# Designing a minibinder for a Fructobacillus MarR family regulator

This site asks a binder to cover greasy side chains while accommodating the positive charges beside them. The target is a MarR family transcriptional regulator from Fructobacillus, possibly a single domain of it. All structures and binding outcomes here were computed, not measured.

Target sequence: MSTNKLENQQVNLRQVNQDLMEMFTNVVWVEEYELKQSPFAALTVKELHTIYVISMYDEKTASQVAKAVHLSPSAMTTAIDRLVDKGYVERRRSKEDRRVVKLGLTHQGRVLYRAHRQFHYKVTKALMEDMSTEEALAMERAVHNLQTYLKALLNS

Starting binder, 94 residues: DKEKKKEYKELKKKADKTSKELEKSFKEFEKKFGGHPSKELLEGFIKEVDEKYNKMIKASDIEEKIEKLEEVIQEYEDLKFFVEQLIEFLEKKQ

A model of the two together, with the target as the first chain:
């Protein structure tokens, strides 16, 4: 009796792996669906993610953003031009050096950025629903481990 | 302390003013385009900012309140501008 209960609480790695693979795909599909149902329907999911990388909290050059999203400089320039034309991104001169051009978000870009961040916060809350404190701390560690691993692959 | 309380009062006044301006813009949107799918989305955005404002009211640390107010003001301003541009865009389609 008690041995079966302990075995039933053991981690099923195959199920976790399957759920992770499906979760990555499902998040993108939900993002696409939500965009199409909103005033932002003219944007692609890729453009949404580019706006998120540009951020409303940091000032990055186009080169810095290109590196973060793994695009060539010319592809990034084209993508930025489209986002400027759509009214989500603007180019700004650096206060430290006026020859340096940084990227910023317009009012519309900031509305979208905040909505995207809030969506992912709701996903995180759903992920951690009904967890004990111990379980939540273990989940935090696991997510950090995965992020560290993925960042190492991207920077290799 | 006295300077922080004065700053808080001025920021709160600005937040309340900007919130009322957003409400006025949203009422104009409802009047002109109340059947448009964006109505419910805009209500959701406004509700979320209002919830942040209410959390600011409940905070005990005045520096935290000031920081939250600055964020809330920017969010109300961004939403006000967004609603105004959406109205203009939809009017051109008529």

On the target, one helix presented Val111 and Ala115 among His107, Arg110, Arg114, Gln118 and Lys122, with Pro39 and Phe40 on a nearby loop. The binder met this surface with its second and third helices. Each trial added mutations to the reference, meaning the best design up to that point, and was compared with it.

## Trial 1: F45M + E75A + F81M

Modeling suggested that, upon F45M + E75A + F81M, the binder gained affinity for the target. On binder helix 2, Phe45 had rested on the target's Val111 and Ala115, whereas Met45 lay against Arg114, Ala115 and Gln118. On helix 3, Ala75 gave up a salt bridge to target Arg114, and Met81 kept the contact with His107 while adding Gln108.

The binder also shifted. Its Glu40 and Glu48 formed salt bridges with the target's Lys122 and Arg117, its Lys52 hydrogen-bonded to Tyr57, and its Phe82 left Pro39. Flexible methionines may have eased this reseating, though no mutation could be credited individually. All three were carried forward.

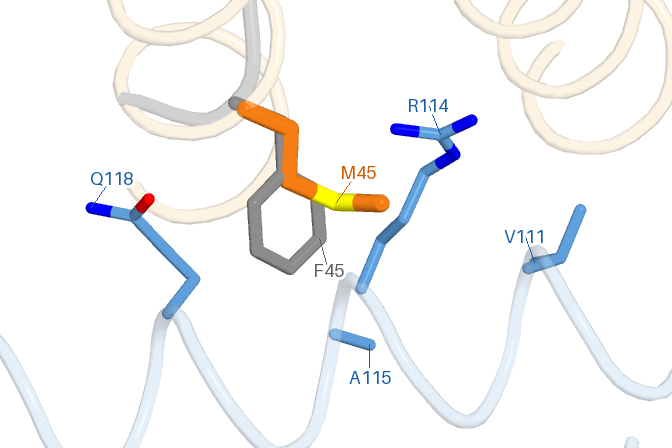
F45M near target Val111, Arg114, Ala115 and Gln118, with the old binder laid onto the new pose, the old side chain gray, the new one orange and target residues blue. Throughout, dashed lines are the polar contacts of just the one model drawn; the discussion ignores those that don't recur across predictions.

## Trial 2: E48Y + F82P + F89W

The predicted effect of E48Y + F82P + F89W on binding was a large reduction. No reliable complex emerged, and the reference stood. Tyr48 removed the charge that had paired with target Arg117, and Trp89 enlarged a ring lying along the target's Gln37, Ser38 and Pro39. Pro82 replaced a ring that had covered target Phe40 and Val111, and may also have distorted helix 3, since proline lacks a backbone amide hydrogen.

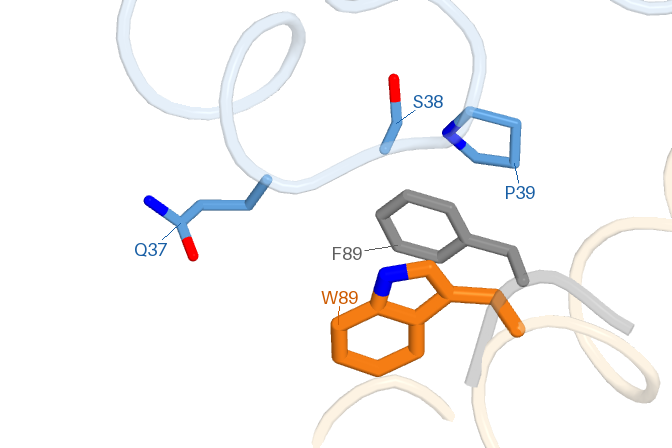
F89W laid onto the earlier pose, beside target Gln37, Ser38 and Pro39.

## Trial 3: M45W + F82M + F89Y

Following M45W + F82M + F89Y, the complex was predicted to be far less stable, and the variant was dropped. The binder could not be placed with certainty. Rigid Trp45 may have been too bulky for methionine's place against target Arg114, Ala115 and Gln118. However, Met82 and Tyr89 also altered the hydrophobic contacts with the target's Phe40, Val111 and Pro39, leaving the cause open.

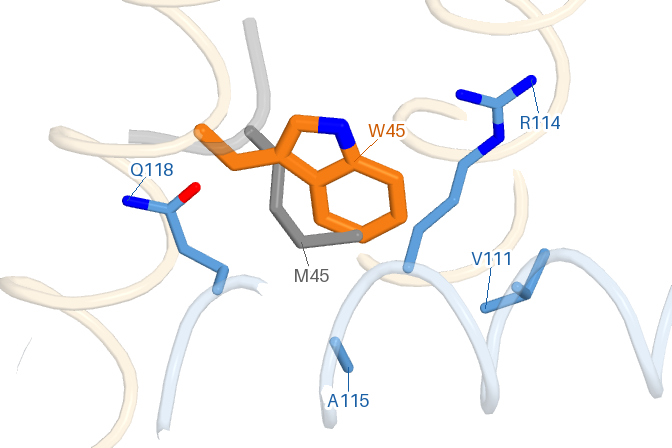
M45W with target Val111, Arg114, Ala115 and Gln118.

## Trial 4: G44I + D78A + L86Y

Against the reference, G44I + D78A + L86Y was expected to bind far more weakly. It had no dependable binding position and was discarded. On helix 3, Asp78 had hydrogen-bonded to target His107 and formed salt bridges with Arg110 and Arg114, which alanine cannot do. Ile44 and Tyr86 also added bulk near the target's Gln118 and Pro39, respectively, and could have caused crowding.

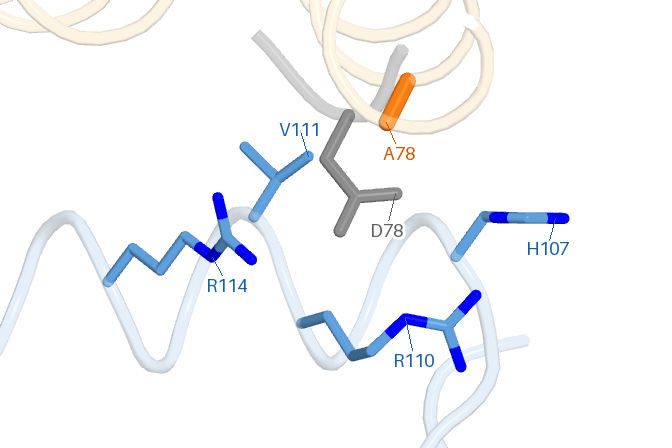
D78A with target His107, Arg110, Val111 and Arg114.

## Trial 5: F82M + Q85M + F89L

The model indicated that F82M + Q85M + F89L left the interface about as strong as before. Along binder helix 3, Met82 kept target Val111 but traded Phe40 for Ala115, while Met85 added Phe40 to its contact with Pro39. The smaller Leu89 held the target's Ser38 and Pro39 but lost Gln37.

Elsewhere, binder Glu77 gained a backbone hydrogen bond with His107, Met81 reached Val111, and Lys52 lost its bond to Tyr57. Gains and losses may have cancelled, and the reference was retained.

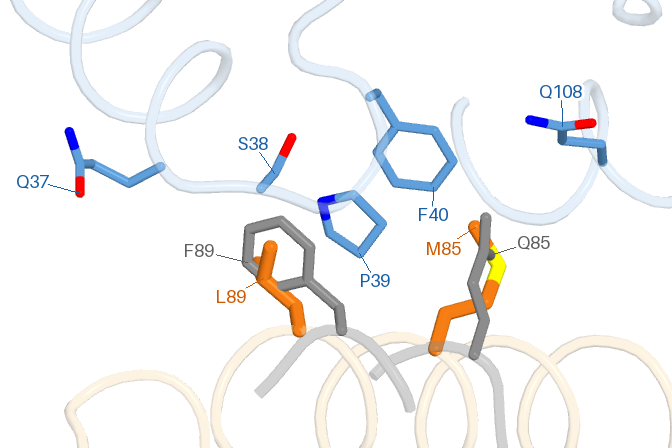
F89L and Q85M beside target Gln37, Ser38, Pro39, Phe40 and Gln108.

## Trial 6: E40Y + G44Q + D78F

Upon E40Y + G44Q + D78F, the binder lost much of its modeled affinity. Its placement became uncertain, and nothing was kept. Tyr40 removed the acid paired with target Lys122, and Phe78 removed the one paired with Arg110 and Arg114. Aromatic rings probably compensated poorly for these charges, although Gln44 also introduced a side chain where glycine had only grazed target Gln118.

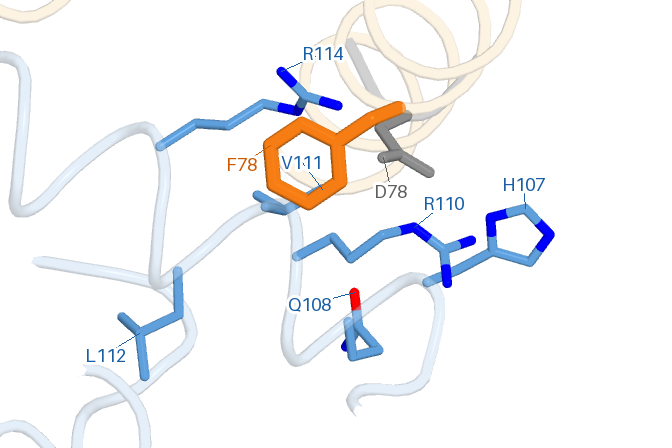
D78F laid onto the earlier pose, near target His107, Arg110, Val111 and Arg114.

## Trial 7: Q74L + Q85M

The computed effect of Q74L + Q85M on binding was an improvement. Binder Leu74 lay against target Arg110 as glutamine had, perhaps better matching the arginine's hydrocarbon stem. Met85 extended its contact from Pro39 to the target's Phe40 and Gln108, and binder Phe82 gained Ala115. Replacing polar amides with nonpolar side chains plausibly buried more hydrophobic surface. The two contributions were not separated, and both mutations entered the reference.

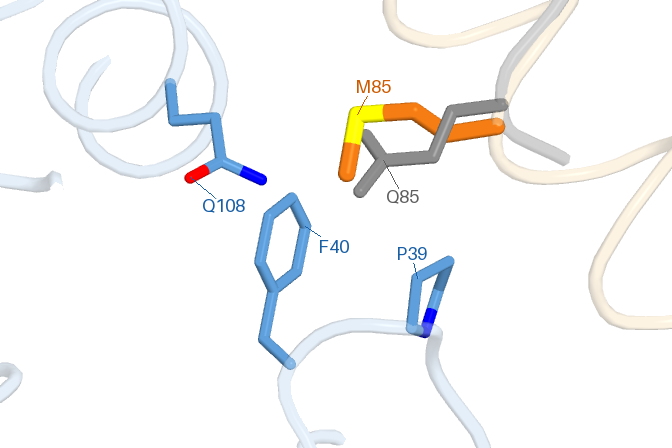
Q85M with target Pro39, Phe40 and Gln108.

## Trial 8: F82M

Following F82M, the complex was predicted to be about equally stable. Binder Met82 retained the target's Val111 and Ala115 but lost Phe40, while binder Glu77 gained a backbone hydrogen bond with His107. This suggested that a flexible hydrophobic side chain could do much of the ring's work here. The reference kept Phe82.

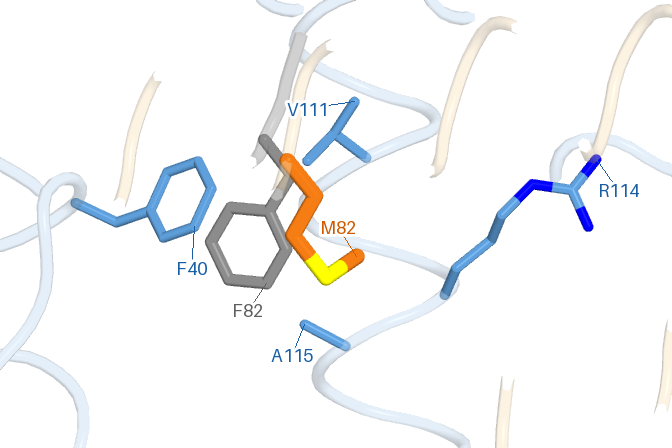
F82M with target Phe40, Val111, Arg114 and Ala115.

## Trial 9: D78Q + F89L

Compared with the reference, D78Q + F89L was predicted to bind far more weakly. No credible arrangement was found, and it was set aside. Gln78 could still make hydrogen bonds but offered no charge to the target's Arg110 and Arg114. That loss was a plausible cause, though Leu89 simultaneously removed the ring lying along the target loop.

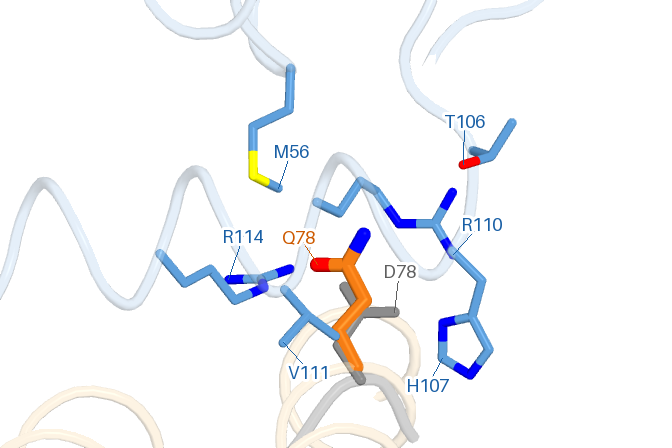
D78Q laid onto the earlier pose, near target His107, Arg110, Val111 and Arg114.

## Trial 10: D78E + F89L

The model indicated that D78E + F89L greatly weakened the interface. Again the binder's position was unresolved, and the reference stood. Glu78 preserved the charge but added a methylene, which may have misaligned the carboxylate among target His107, Arg110 and Arg114. Because Leu89 was also present, this trial could not establish that length was the problem.

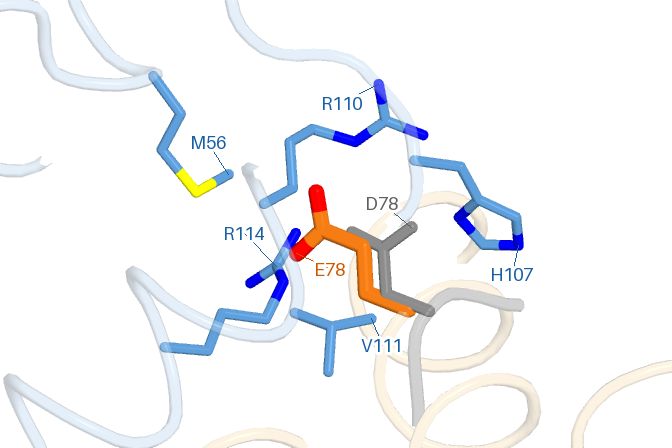
D78E laid onto the earlier pose, near target Met56, His107, Arg110 and Arg114.

## Trial 11: A75G + E77D + D78F

Modeling suggested that A75G + E77D + D78F cost the binder much of its affinity. It yielded no trustworthy complex and was not kept. Binder Ala75 and Glu77 had only brushed the target's Arg114 and His107, respectively, so losing the Asp78 salt bridges seemed the likeliest cause. Glycine could also have loosened helix 3.

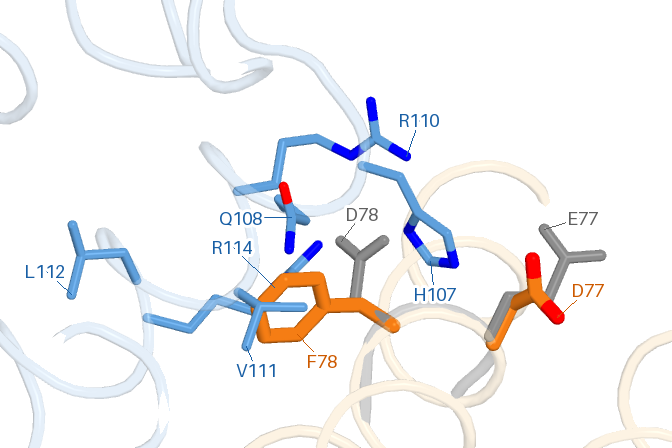
D78F and E77D laid onto the earlier pose, near target His107, Arg110, Val111 and Arg114.

## Trial 12: K31R + E48D + V83A

The predicted effect of K31R + E48D + V83A was an improvement in binding. Binder positions 31, on helix 1, and 83, on helix 3, had no persistent target contact before or after. The shorter Asp48 lost the salt bridge to target Arg117 and only skimmed Gln118 and Tyr121. Binder Lys52 no longer sat near the like-charged target Arg114, possibly easing repulsion, but the contacts otherwise explained little. All three mutations were carried forward.

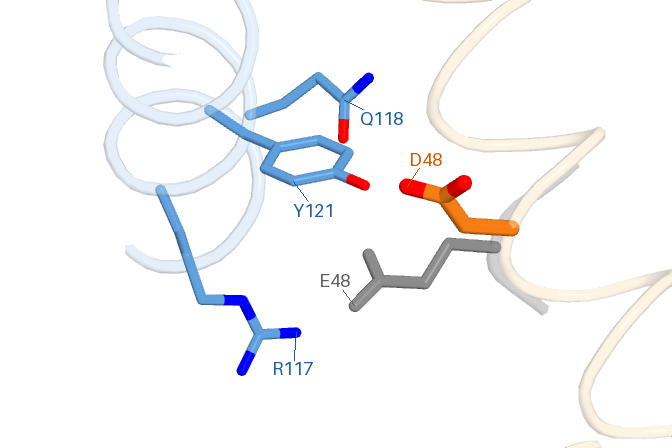
E48D with target Arg117, Gln118 and Tyr121.

## Trial 13: E77D

Following E77D, the modeled complex was more stable. Both glutamate and aspartate at this position on binder helix 3 made only glancing contact with target His107. The mutation shortened the side chain while preserving its charge, and the contacts did not explain the gain. Asp77 joined the reference.

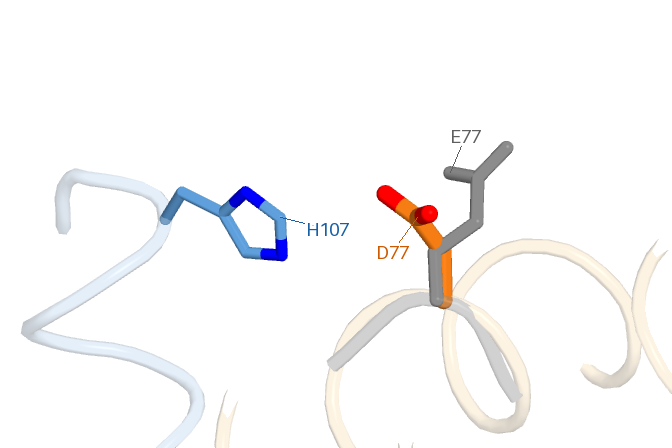
E77D beside target His107.

## Trial 14: S25A + F82M

The S25A + F82M variant and the reference were expected to bind about equally. Position 25, on binder helix 1, stayed clear of the interface. Met82 again covered the target's Val111 and Ala115 without reaching Phe40, consistent with trial 8. Neither mutation was adopted.

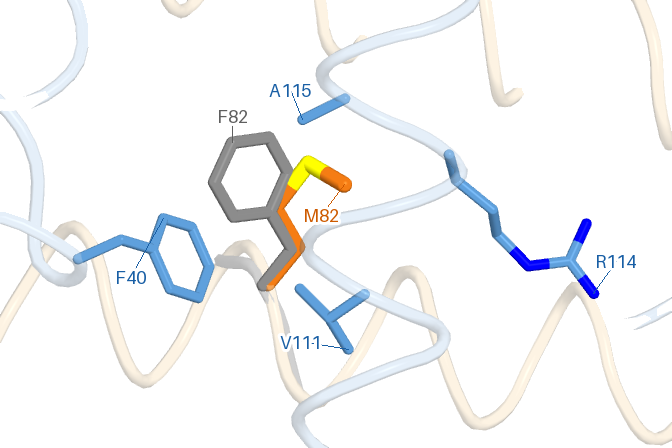
F82M with target Phe40, Val111, Arg114 and Ala115.

## Trial 15: F82M + F89L

The model indicated that F82M + F89L severely weakened the interface. The binder had no well-defined position, and the reference stayed. Since Met82 had been tolerated, suspicion fell on Leu89, or on removing both rings from the target's Gln37 to Phe40 stretch. Yet trial 5 had tolerated the same pair, also alongside Met85. The effect apparently depended on the rest of the binder, in a way the contacts did not reveal.

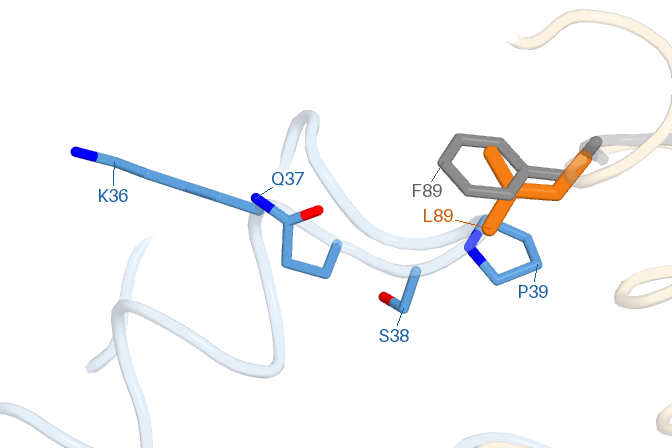
F89L laid onto the earlier pose, beside target Lys36, Gln37, Ser38 and Pro39.

## Trial 16: M81R + F82Y

Upon M81R + F82Y, the binder lost predicted affinity. Binder Arg81 kept the target's His107 and Val111 but lost Gln108, while Tyr82 touched Phe40, Val111 and Ala115 just as phenylalanine had. A positive charge near an already basic helix, or a hydroxyl on a hydrophobic patch, could have been responsible. Both mutations were discarded.

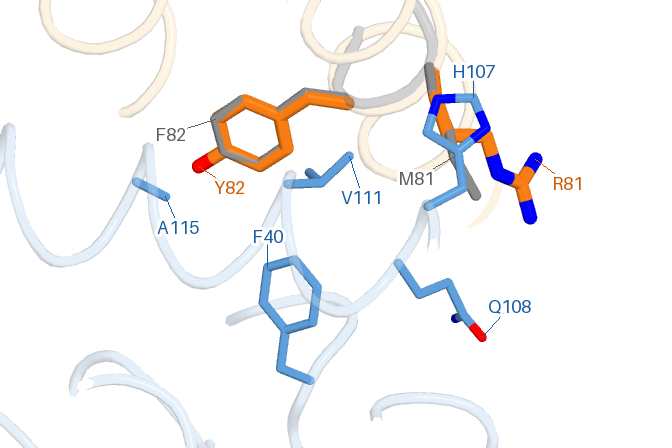
F82Y and M81R with target Phe40, His107, Gln108, Val111 and Ala115.

## Trial 17: E88D

The computed effect of E88D on binding was neutral. Neither acid at this position on binder helix 3 made lasting contact with the target, so shortening it probably disturbed little. The reference kept Glu88.

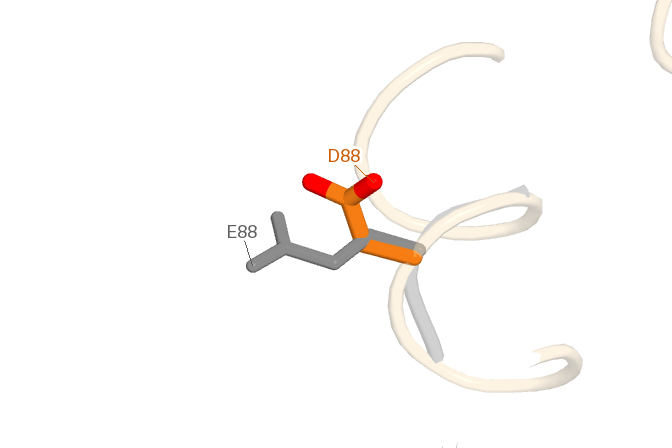
E88D, with no target residue close enough to be drawn.

## The final design

The best design came from trial 13 and carried K31R + F45M + E48D + Q74L + E75A + E77D + F81M + V83A + Q85M. It was predicted to bind far better than the starting binder, with a confidently modeled interface.

Final sequence: DKEKKKEYKELKKKADKTSKELEKSFKEFERKFGGHPSKELLEGMIKDVDEKYNKMIKASDIEEKIEKLEEVILAYDDLKMFAEMLIEFLEKKQ

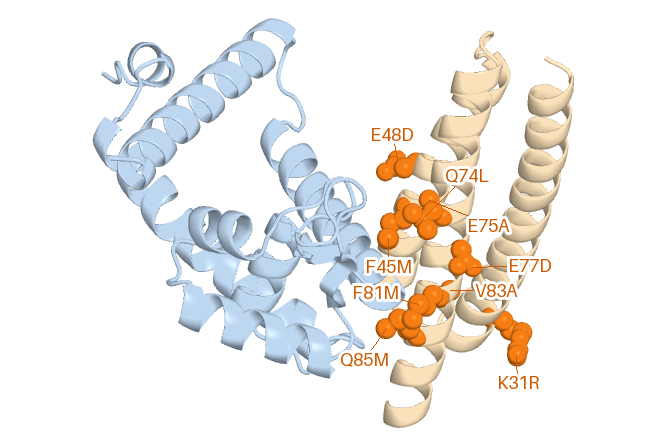
The final complex, with the target pale blue, the binder pale orange and side chains differing from the start as orange spheres.

## What this target wants

The predictions favored a short acid at binder position 78, where aspartate engaged the target's His107, Arg110 and Arg114. Every replacement accompanied a large predicted loss, although none was tested alone. Binder Glu40 added a salt bridge to Lys122, and Lys93 a hydrogen bond to Gln37. The salt bridges from binder positions 48 and 75 appeared dispensable, and aspartate was preferred to glutamate at 77.

Around Asp78, the predictions favored nonpolar side chains. On the target helix, binder Leu41 met Gln118, Met45 met Arg114, Ala115 and Gln118, Leu74 met Arg110, and Met81 met His107, Gln108 and Val111. Phenylalanine or methionine served at binder position 82, over Val111 and Ala115. Binder Met85, Leu86 and Phe89 covered the target surface around Pro39.

The predictions argued against replacing Asp78 or Phe89, and especially against giving up the rings at 82 and 89 together in the later binder. They also disfavored pairing Arg81 with Tyr82. Proline in helix 3 and added bulk at binder positions 44, 45 or 86 warrant caution, though each was seen only in combination with other mutations.